# Mutating a nanobody against the sulfur transfer complex subunit TusB

Target, TusB from Pasteurellaceae: MLYTFSQAVYDKNELNRYFQYMNEDDAVVLWQDGVLLAIKETDLLAESKAPIYVLDTDVQARGLVDLINDNWLISSDDLTELTNEVTPQFAL

Starting nanobody, numbered sequentially along the chain: QVQLVESGGGLVQAGGSLRLSCAASGFTEIPNVVYWYRQAPGKEREWVAAIASKRDGTEYADSVKGRFTISRDNAKNTVYLQMNSLKPEDTAVYYCYVNENGQYWGQGTQVTVSA

In silico complex, binder last:
Amino acid sequence: MLYTFSQAVYDKNELNRYFQYMNEDDAVVLWQDGVLLAIKETDLLAESKAPIYVLDTDVQARGLVDLINDNWLISSDDLTELTNEVTPQFAL
Amino acid sequence: QVQLVESGGGLVQAGGSLRLSCAASGFTEIPNVVYWYRQAPGKEREWVAAIASKRDGTEYADSVKGRFTISRDNAKNTVYLQMNSLKPEDTAVYYCYVNENGQYWGQGTQVTVSA
């Protein structure tokens, strides 16, 4: 399952539950305002069983390049490929 | 080995100020990003602020924006959290955190803000 997070704020109990259910066959995408989770929820994301991906253009647009791990950054083309390979999508 | 040590906590009246320090040692390189977290009794740990050590990036939780300032002294490998206009709701144990080649937490420093 592809979990896509588009918001800067989520209920903490819901976030914890999503990451608890995930496994290594799932993937996480942070995009739009959701890129802020890469800063705000760094401790949660460090424990994720699923790989974490952050859309580079949304990071750039918000001036967050200095605060986000380059290893997590993906392009729009990478995102398109990921949405084709990891299904179904759960948009949050 | 790798250590993060917080200091500067204490008891202060509402409207007062404190400055916390996070001294980092044992890292082979200065951490790229240092985070402040806090945990109040009976609550989950929450993010407060972050600073890039080699660049200009800082970010703050909405609840502290305009009141807290994160800064760094790279010569001392130390990160600071200046806390102004303190409220009873800011009462917590404050931790510094690094996630580079593993997760590292400081022991925490208690901040208590009395009404």

All structures and effects on binding here are computed rather than measured, and the predictions may be mistaken.

## Trial 1: Arg55Ser

Arg55, in the nanobody's CDR2, lies against the target's Asp66 and forms a salt bridge with it. With serine there, predicted affinity is higher, and this becomes the running best. Ser55 still rests on Asp66, now through a hydrogen bond. A short hydroxyl side chain probably satisfies the carboxylate without the cost of immobilizing a long, flexible arginine.

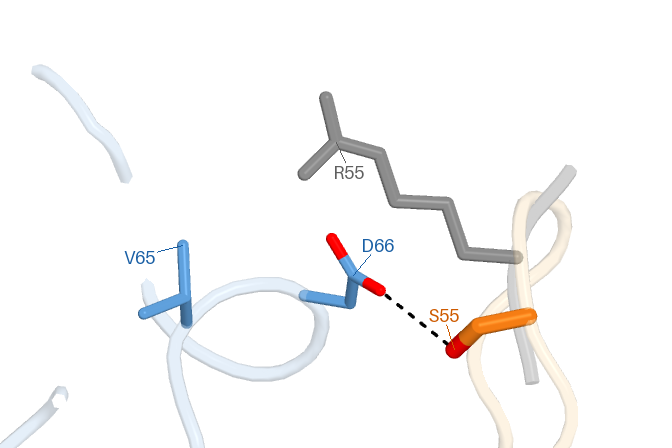
Arg55Ser beside the target's Val65 and Asp66, with the old side chain gray, the new one orange and target residues blue. Each close-up shows one of several predicted models, with close polar atoms joined by dashes; only those that persist from model to model count as bonds in the text.

## Trial 2: Tyr35Gly

The ring of CDR1 Tyr35 sits against the target's Ile39 and Thr42. Replacing it with glycine gives a design far inferior by the score, and the mutation is dropped. The complex cannot be modelled reliably, so there are no new contacts to read. Glycine may loosen the strand or leave a cavity, though this does not establish a need for the ring itself.

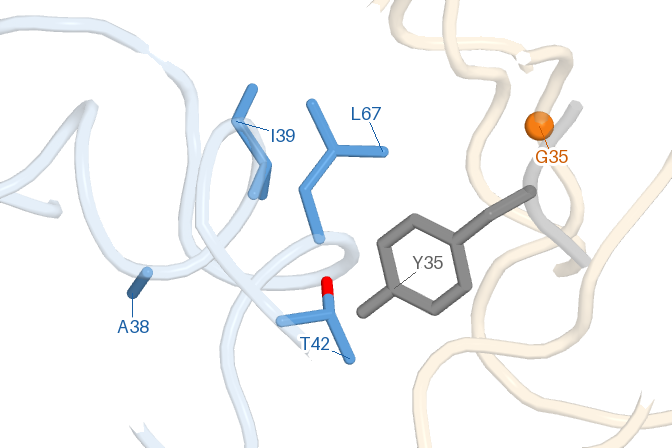
Tyr35Gly with the target's Ala38, Ile39, Thr42 and Leu67.

## Trial 3: Asn99Phe

Asn99, in CDR3, touches only Thr42 on the target. Phenylalanine makes the predicted affinity higher and is carried forward. The ring keeps that contact and reaches the target's Ala46 and Trp72 as well. This largely nonpolar patch presumably suits a hydrophobic side chain better than a small amide.

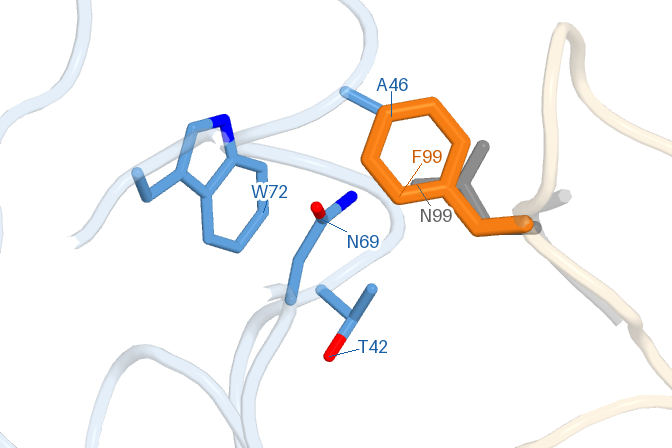
Asn99Phe with the target's Thr42, Ala46, Asn69 and Trp72.

## Trial 4: Tyr35Phe, Ile51Thr, Tyr97Arg and Gln103Ser

Tyr35 now hydrogen-bonds to the target's Thr42, while Ile51 in CDR2 grazes its Leu67. In CDR3, Tyr97 covers the target's Thr42 and Asp43, and Gln103 leans on its Ala46. Predicted affinity is much lower after the four mutations, and none is kept. No dependable binding mode emerges. Three of the changes fall around the same target helix, but their effects cannot be separated.

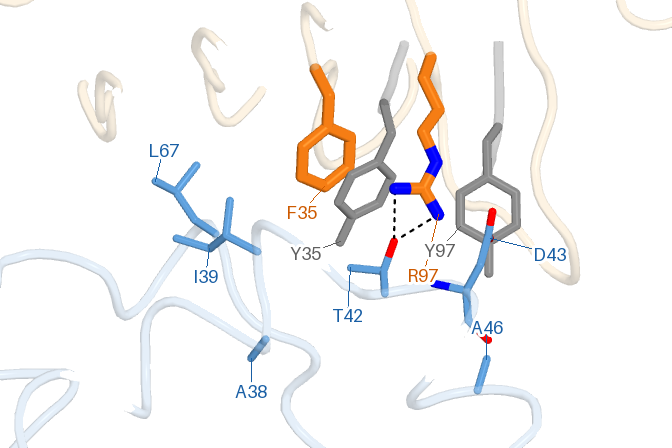
Tyr35Phe and Tyr97Arg near the target's Ile39, Thr42, Asp43 and Ala46.

## Trial 5: Ala52Ser

CDR2 Ala52 nestles against the target's Asp66 and Leu67. Serine leaves predicted affinity about the same, so alanine stays. The hydroxyl bonds to the Asp66 backbone, but the Leu67 contact goes. The gain may simply be offset by that loss and by the cost of taking a hydroxyl out of water.

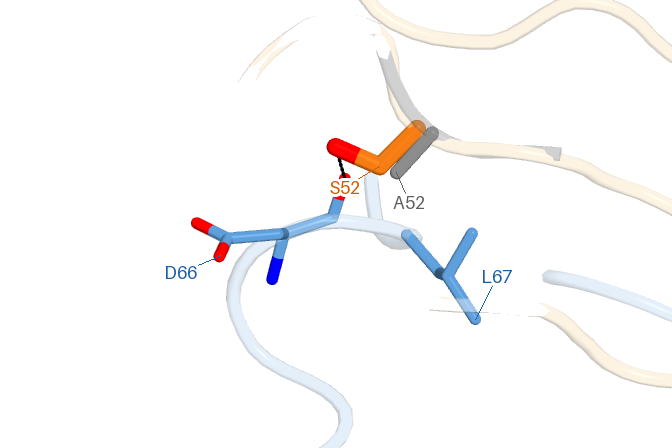
Ala52Ser next to the target's Asp66 and Leu67.

## Trial 6: Glu59Asp

Glu59, in CDR2, lies along the target's Ile39 and Leu67. The aspartate version is inferior by the score and is set aside. Asp59 only brushes the target's Leu36, Ile39 and Leu67. Since the charge is unchanged, length is the likely issue: glutamate's extra methylene can rest on nonpolar surface while holding the carboxylate farther out.

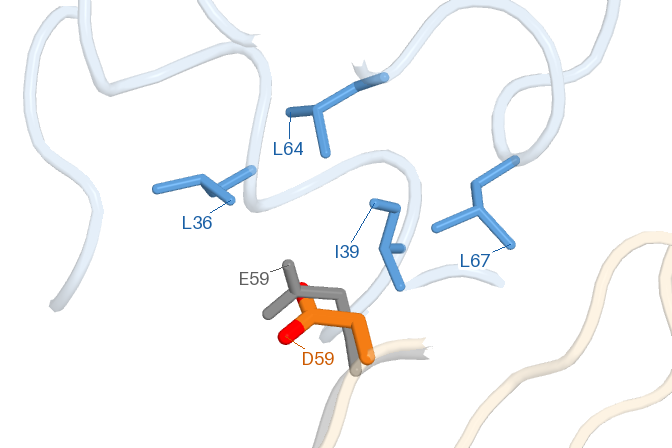
Glu59Asp among the target's Leu36, Ile39, Leu64 and Leu67.

## Trial 7: Tyr35Ser, Asp56Pro, Gly57Thr and Gly102Arg

Tyr35 rests on and hydrogen-bonds to the target's Thr42, and CDR2 Gly57 just reaches its Leu67. Asp56 in CDR2 and Gly102 in CDR3 have no consistent contact. Together the mutations give higher predicted affinity, and all four enter the running best.

Thr57 now sits against the target's Leu67, while Ser35, Pro56 and Arg102 make no lasting contact. The added packing could help, as could a loop stiffened by proline or a charge better matched to an acidic target, but no mutation is isolated. Tyr35 is evidently dispensable in this setting. The earlier result may reflect glycine's flexibility, or the absence then of Phe99 against the target's Thr42.

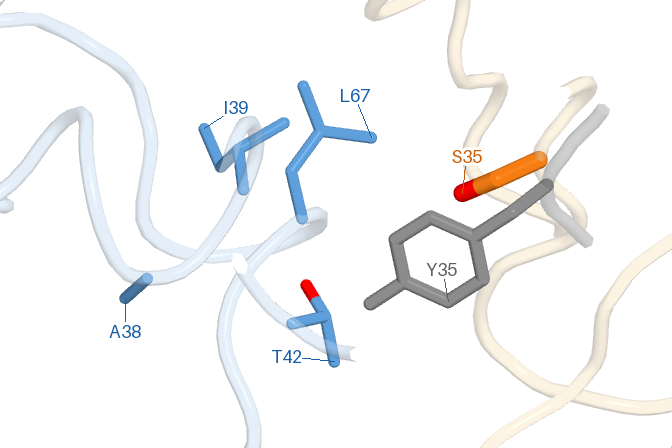
Tyr35Ser with the target's Ala38, Ile39, Thr42 and Leu67.

## Trial 8: Ala50Gly, Glu59Thr, Tyr97Ile and Gln103Gly

CDR2 Ala50 skims the target's Ile39 and Leu67, and Glu59 contacts both of these and Leu64. Tyr97 covers the target's Thr42 and Asp43, while Gln103 touches its Ala46 and hydrogen-bonds to its Glu47. This variant is far inferior by the score and is discarded. Its placement on the target is uncertain. Every substitution shortens a side chain, so lost packing is plausible, without pointing to any one position.

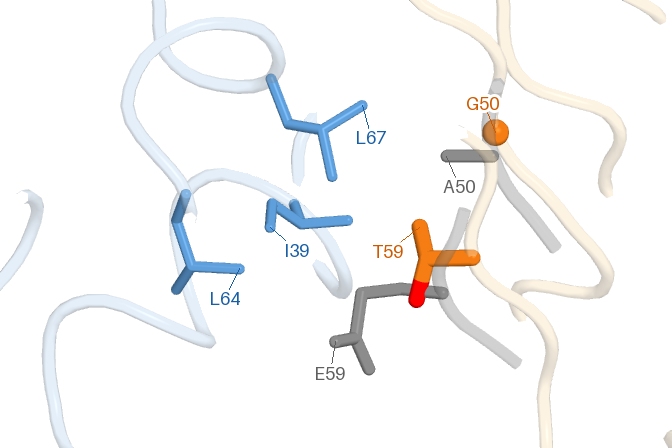
Glu59Thr and Ala50Gly facing the target's Ile39, Leu64 and Leu67.

## Trial 9: Phe99Leu

Phe99 occupies the patch formed by the target's Thr42, Ala46 and Trp72. Predicted affinity is essentially unchanged with leucine, and the running best keeps phenylalanine. Leu99 touches the same residues, which suggests that hydrophobic bulk of suitable size matters here more than aromaticity.

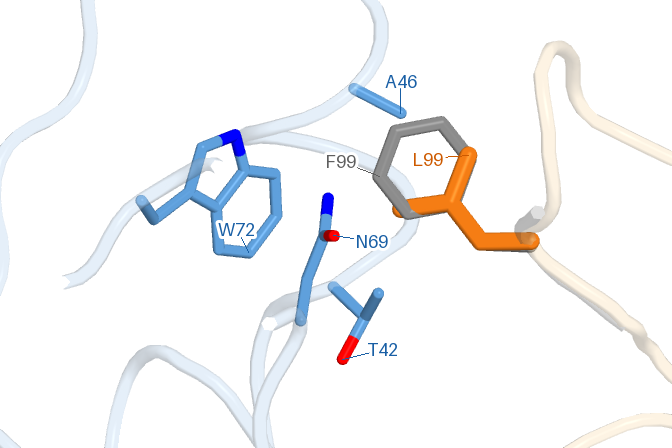
Phe99Leu with the target's Thr42, Ala46, Asn69 and Trp72.

## Trial 10: Tyr97Ile

Tyr97, lying over the target's Thr42 and Asp43, is changed on its own. Isoleucine gives much lower predicted affinity and is not retained. Ile97 makes no steady contact, and the loss spreads to the nanobody framework: Tyr37 gives up its hydrogen bond to the target's Asp43 backbone, and Trp105 comes off Asp43. The tyrosine seems to support its neighbors' interactions in a way a short, branched side chain cannot.

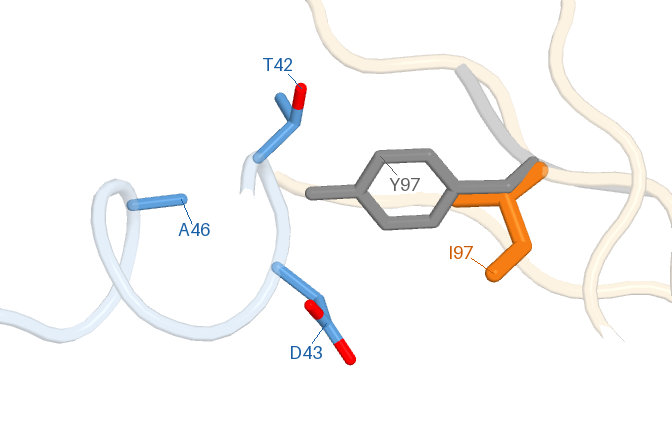
Tyr97Ile opposite the target's Thr42, Asp43 and Ala46.

## Trial 11: Val33Trp, Ala50Trp, Ala52Thr and Tyr97His

CDR1 Val33 rests on the target's Leu67, and Ala50 lightly touches its Ile39 and Leu67. Ala52 meets the target's Asp66, and Tyr97 its Thr42 and Asp43. By the score, the combination is far inferior, so the running best stands. No convincing complex is predicted. Two tryptophans replacing small residues could crowd the target's Leu67, although the other mutations may contribute.

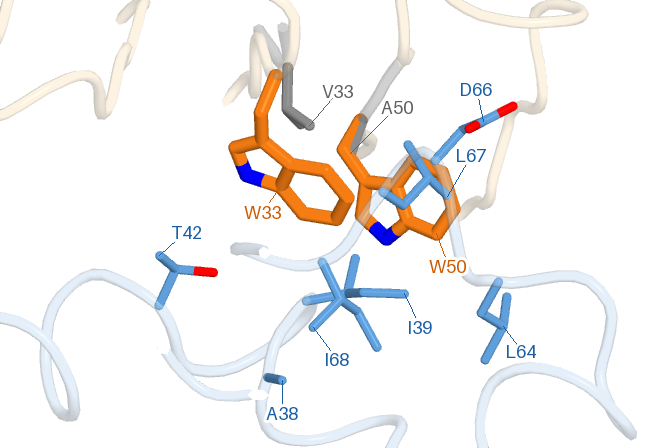
Val33Trp and Ala50Trp, laid onto the earlier design's pose, near the target's Ile39, Asp66 and Leu67.

## Trial 12: Ala52Leu, Thr58Gln, Tyr97Trp and Glu100Trp

Ala52 abuts the target's Asp66, and Tyr97 its Thr42 and Asp43. CDR2 Thr58 and CDR3 Glu100 make only glancing contact with the target's Leu67 and Asn69, respectively. Predicted affinity comes out far lower, and the set is dropped. The model settles on no trustworthy arrangement. All four side chains grow, so crowding is possible, but there are no contacts to confirm it.

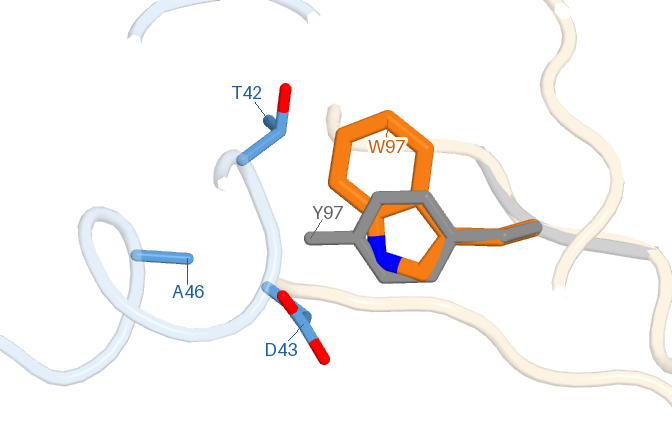
Tyr97Trp, with the variant laid onto the earlier design's pose, beside the target's Thr42, Asp43 and Ala46.

## Trial 13: Tyr97Trp

Here tryptophan alone replaces the Tyr97 ring on the target's Thr42 and Asp43. The result is far inferior by the score, and tyrosine remains. Trp97 touches both residues, but its neighbors shift. The nanobody's Tyr37 loses its hydrogen bonds to the target's Thr42 backbone and Asp43 side chain, and Phe99 leaves Thr42. Tyr37 finds a bond to the Thr42 side chain and Gln103 packs against the target's Glu47, apparently without compensating. The larger ring probably disturbs a close fit.

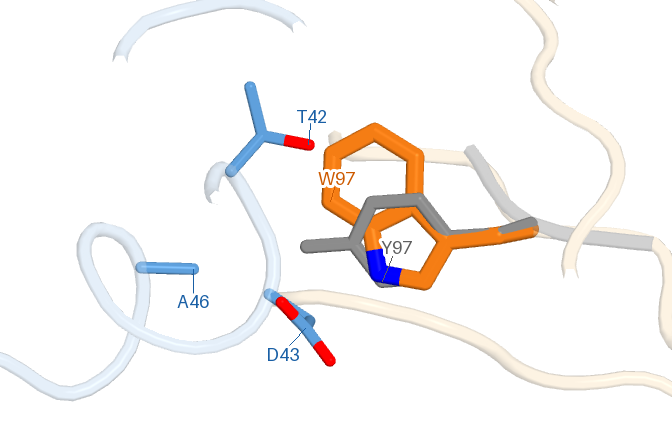
Tyr97Trp against the target's Thr42, Asp43 and Ala46.

## Trial 14: Phe99Trp

Phe99 lies against the target's Thr42, Ala46 and Trp72. With tryptophan, predicted affinity is lower, and the mutation is left behind. Trp99 keeps those contacts and adds the target's Asn69, so the contacts alone do not explain the decline. The indole may be a little too bulky for a site that accepts phenylalanine and leucine.

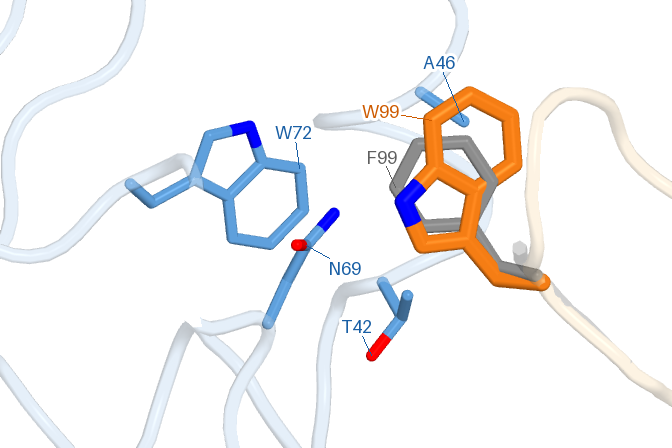
Phe99Trp with the target's Thr42, Ala46, Asn69 and Trp72.

## Trial 15: Ala50Asp

Ala50 sits just within reach of the target's Ile39 and Leu67. Aspartate makes the predicted affinity much lower and is not adopted. The nanobody docks differently, with Asp50 forming a salt bridge to the target's Lys40. A carboxylate is probably unwelcome beside the original hydrophobic patch, and the ion pair does not appear to repay the rearrangement.

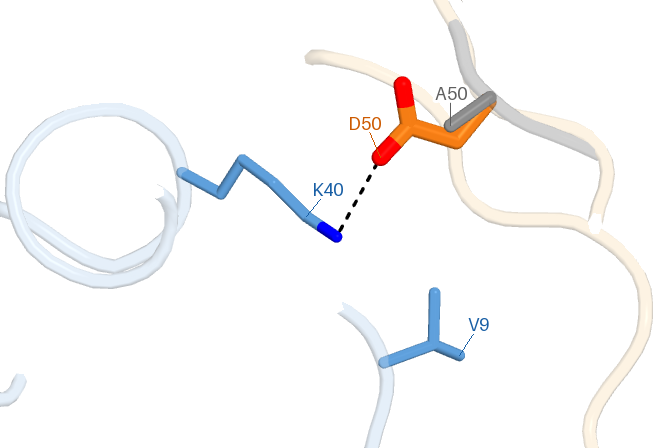
Ala50Asp, with the old binder laid onto the new pose, shown with the target's Val9 and Lys40.

## Trial 16: Tyr97Met

Methionine takes the place of Tyr97 over the target's Thr42 and Asp43. The design is inferior by the score, leaving the running best as it was. Met97 holds only Thr42, and the nanobody's Tyr37 loses its hydrogen bonds to the Thr42 backbone and Asp43 side chain. Gln103 moves onto the target's Asp43 and bonds to its backbone. That partial replacement may explain why methionine costs less than isoleucine or tryptophan.

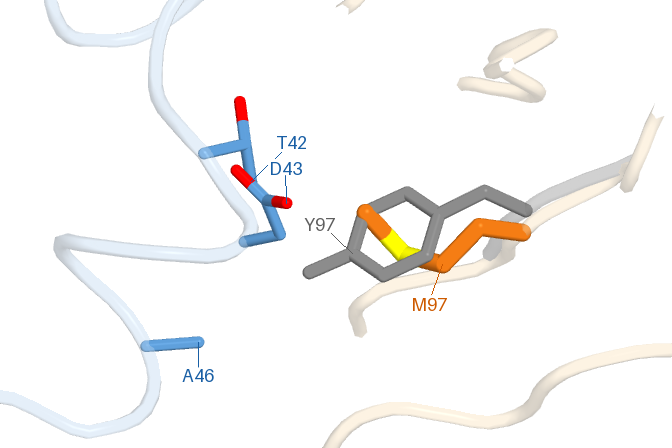
Tyr97Met facing the target's Thr42, Asp43 and Ala46.

## Trial 17: Asn32His, Val33Ser, Lys54Arg and Tyr97His

CDR1 Asn32 and CDR2 Lys54 each graze the target's Asp66. Val33 rests on its Leu67, and Tyr97 on its Thr42 and Asp43. Predicted affinity is lower for this group, and none of it is carried forward.

Several new interactions look attractive. His32 hydrogen-bonds to the target's Asn69 backbone, Arg54 forms salt bridges with its Asp66 and Asp70, and Ser55 packs against Asp66, while Ser33 stays on Leu67. However, His97 touches only the target's Thr42, and Tyr37 loses its bond to the Asp43 side chain as Gln103 moves in. The resemblance to the methionine variant makes position 97 a suspect, though not a proven cause.

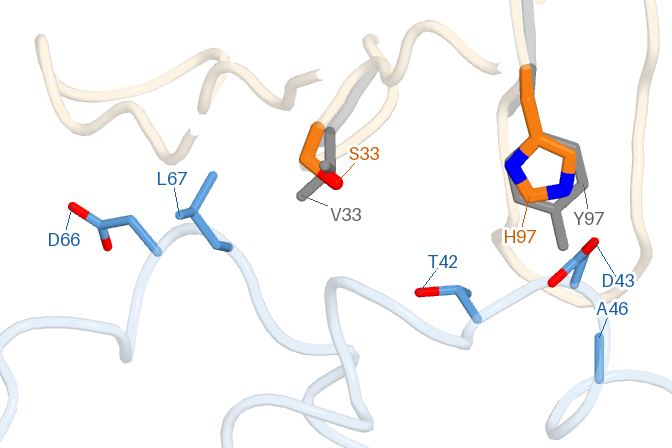
Tyr97His and Val33Ser with the target's Thr42, Asp43, Asp66 and Leu67.

## Trial 18: Thr57Val

Thr57 leans on the target's Leu67. With valine the design is about level by the score, so threonine stays. Val57 makes the same contact, suggesting that the shared branched shape matters more than the hydroxyl.

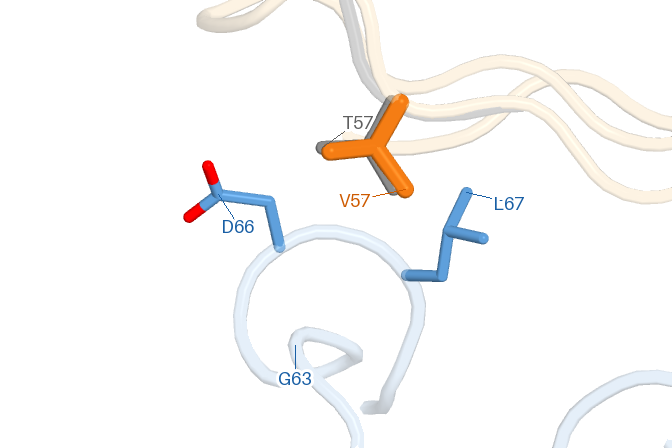
Thr57Val near the target's Gly63, Asp66 and Leu67.

## The best design

The best overall is the design from trial 7, carrying Tyr35Ser, Arg55Ser, Asp56Pro, Gly57Thr, Asn99Phe and Gly102Arg. Its predicted affinity is much higher than that of the starting nanobody, and its interface is modelled with confidence.

Final sequence: QVQLVESGGGLVQAGGSLRLSCAASGFTEIPNVVSWYRQAPGKEREWVAAIASKSPTTEYADSVKGRFTISRDNAKNTVYLQMNSLKPEDTAVYYCYVFENRQYWGQGTQVTVSA

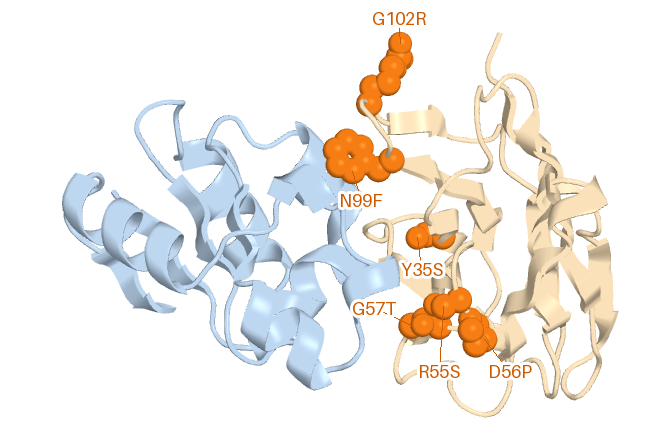
The whole final complex, with the target pale blue, the binder pale orange and side chains that differ from the start as orange spheres.

## What TusB wants from a binder

The predictions favor an undisturbed cluster around the target's Thr42 and Asp43. The nanobody's Tyr37 supplies hydrogen bonds, Arg45 a salt bridge, and Tyr97 and Trp105 the packing. Every replacement tried for Tyr97, alone or in company, gives lower predicted affinity. Alongside, the nanobody's Trp47 covers the target's Ile39 and Lys40, and Gln103 reaches its Ala46 and Glu47, though these and the other framework contacts are not tested individually.

At binder position 99, the models prefer phenylalanine or leucine against the target's Thr42, Ala46 and Trp72, over either asparagine or tryptophan. Across the target's Ile39, Leu64 and Leu67, they favor glutamate's reach over aspartate's at binder position 59, and accept threonine or valine at 57, with Val33 also resting on Leu67. Beside the target's Asp66, serine at binder position 55 is preferred to arginine, and either alanine or serine serves at 52.

The changes to avoid, on these predictions, are aspartate at binder position 50, glycine at 35 (at least in the early design), and anything that unsettles Tyr97 and Tyr37. Extra salt bridges or a wider footprint do not by themselves bring higher predicted affinity.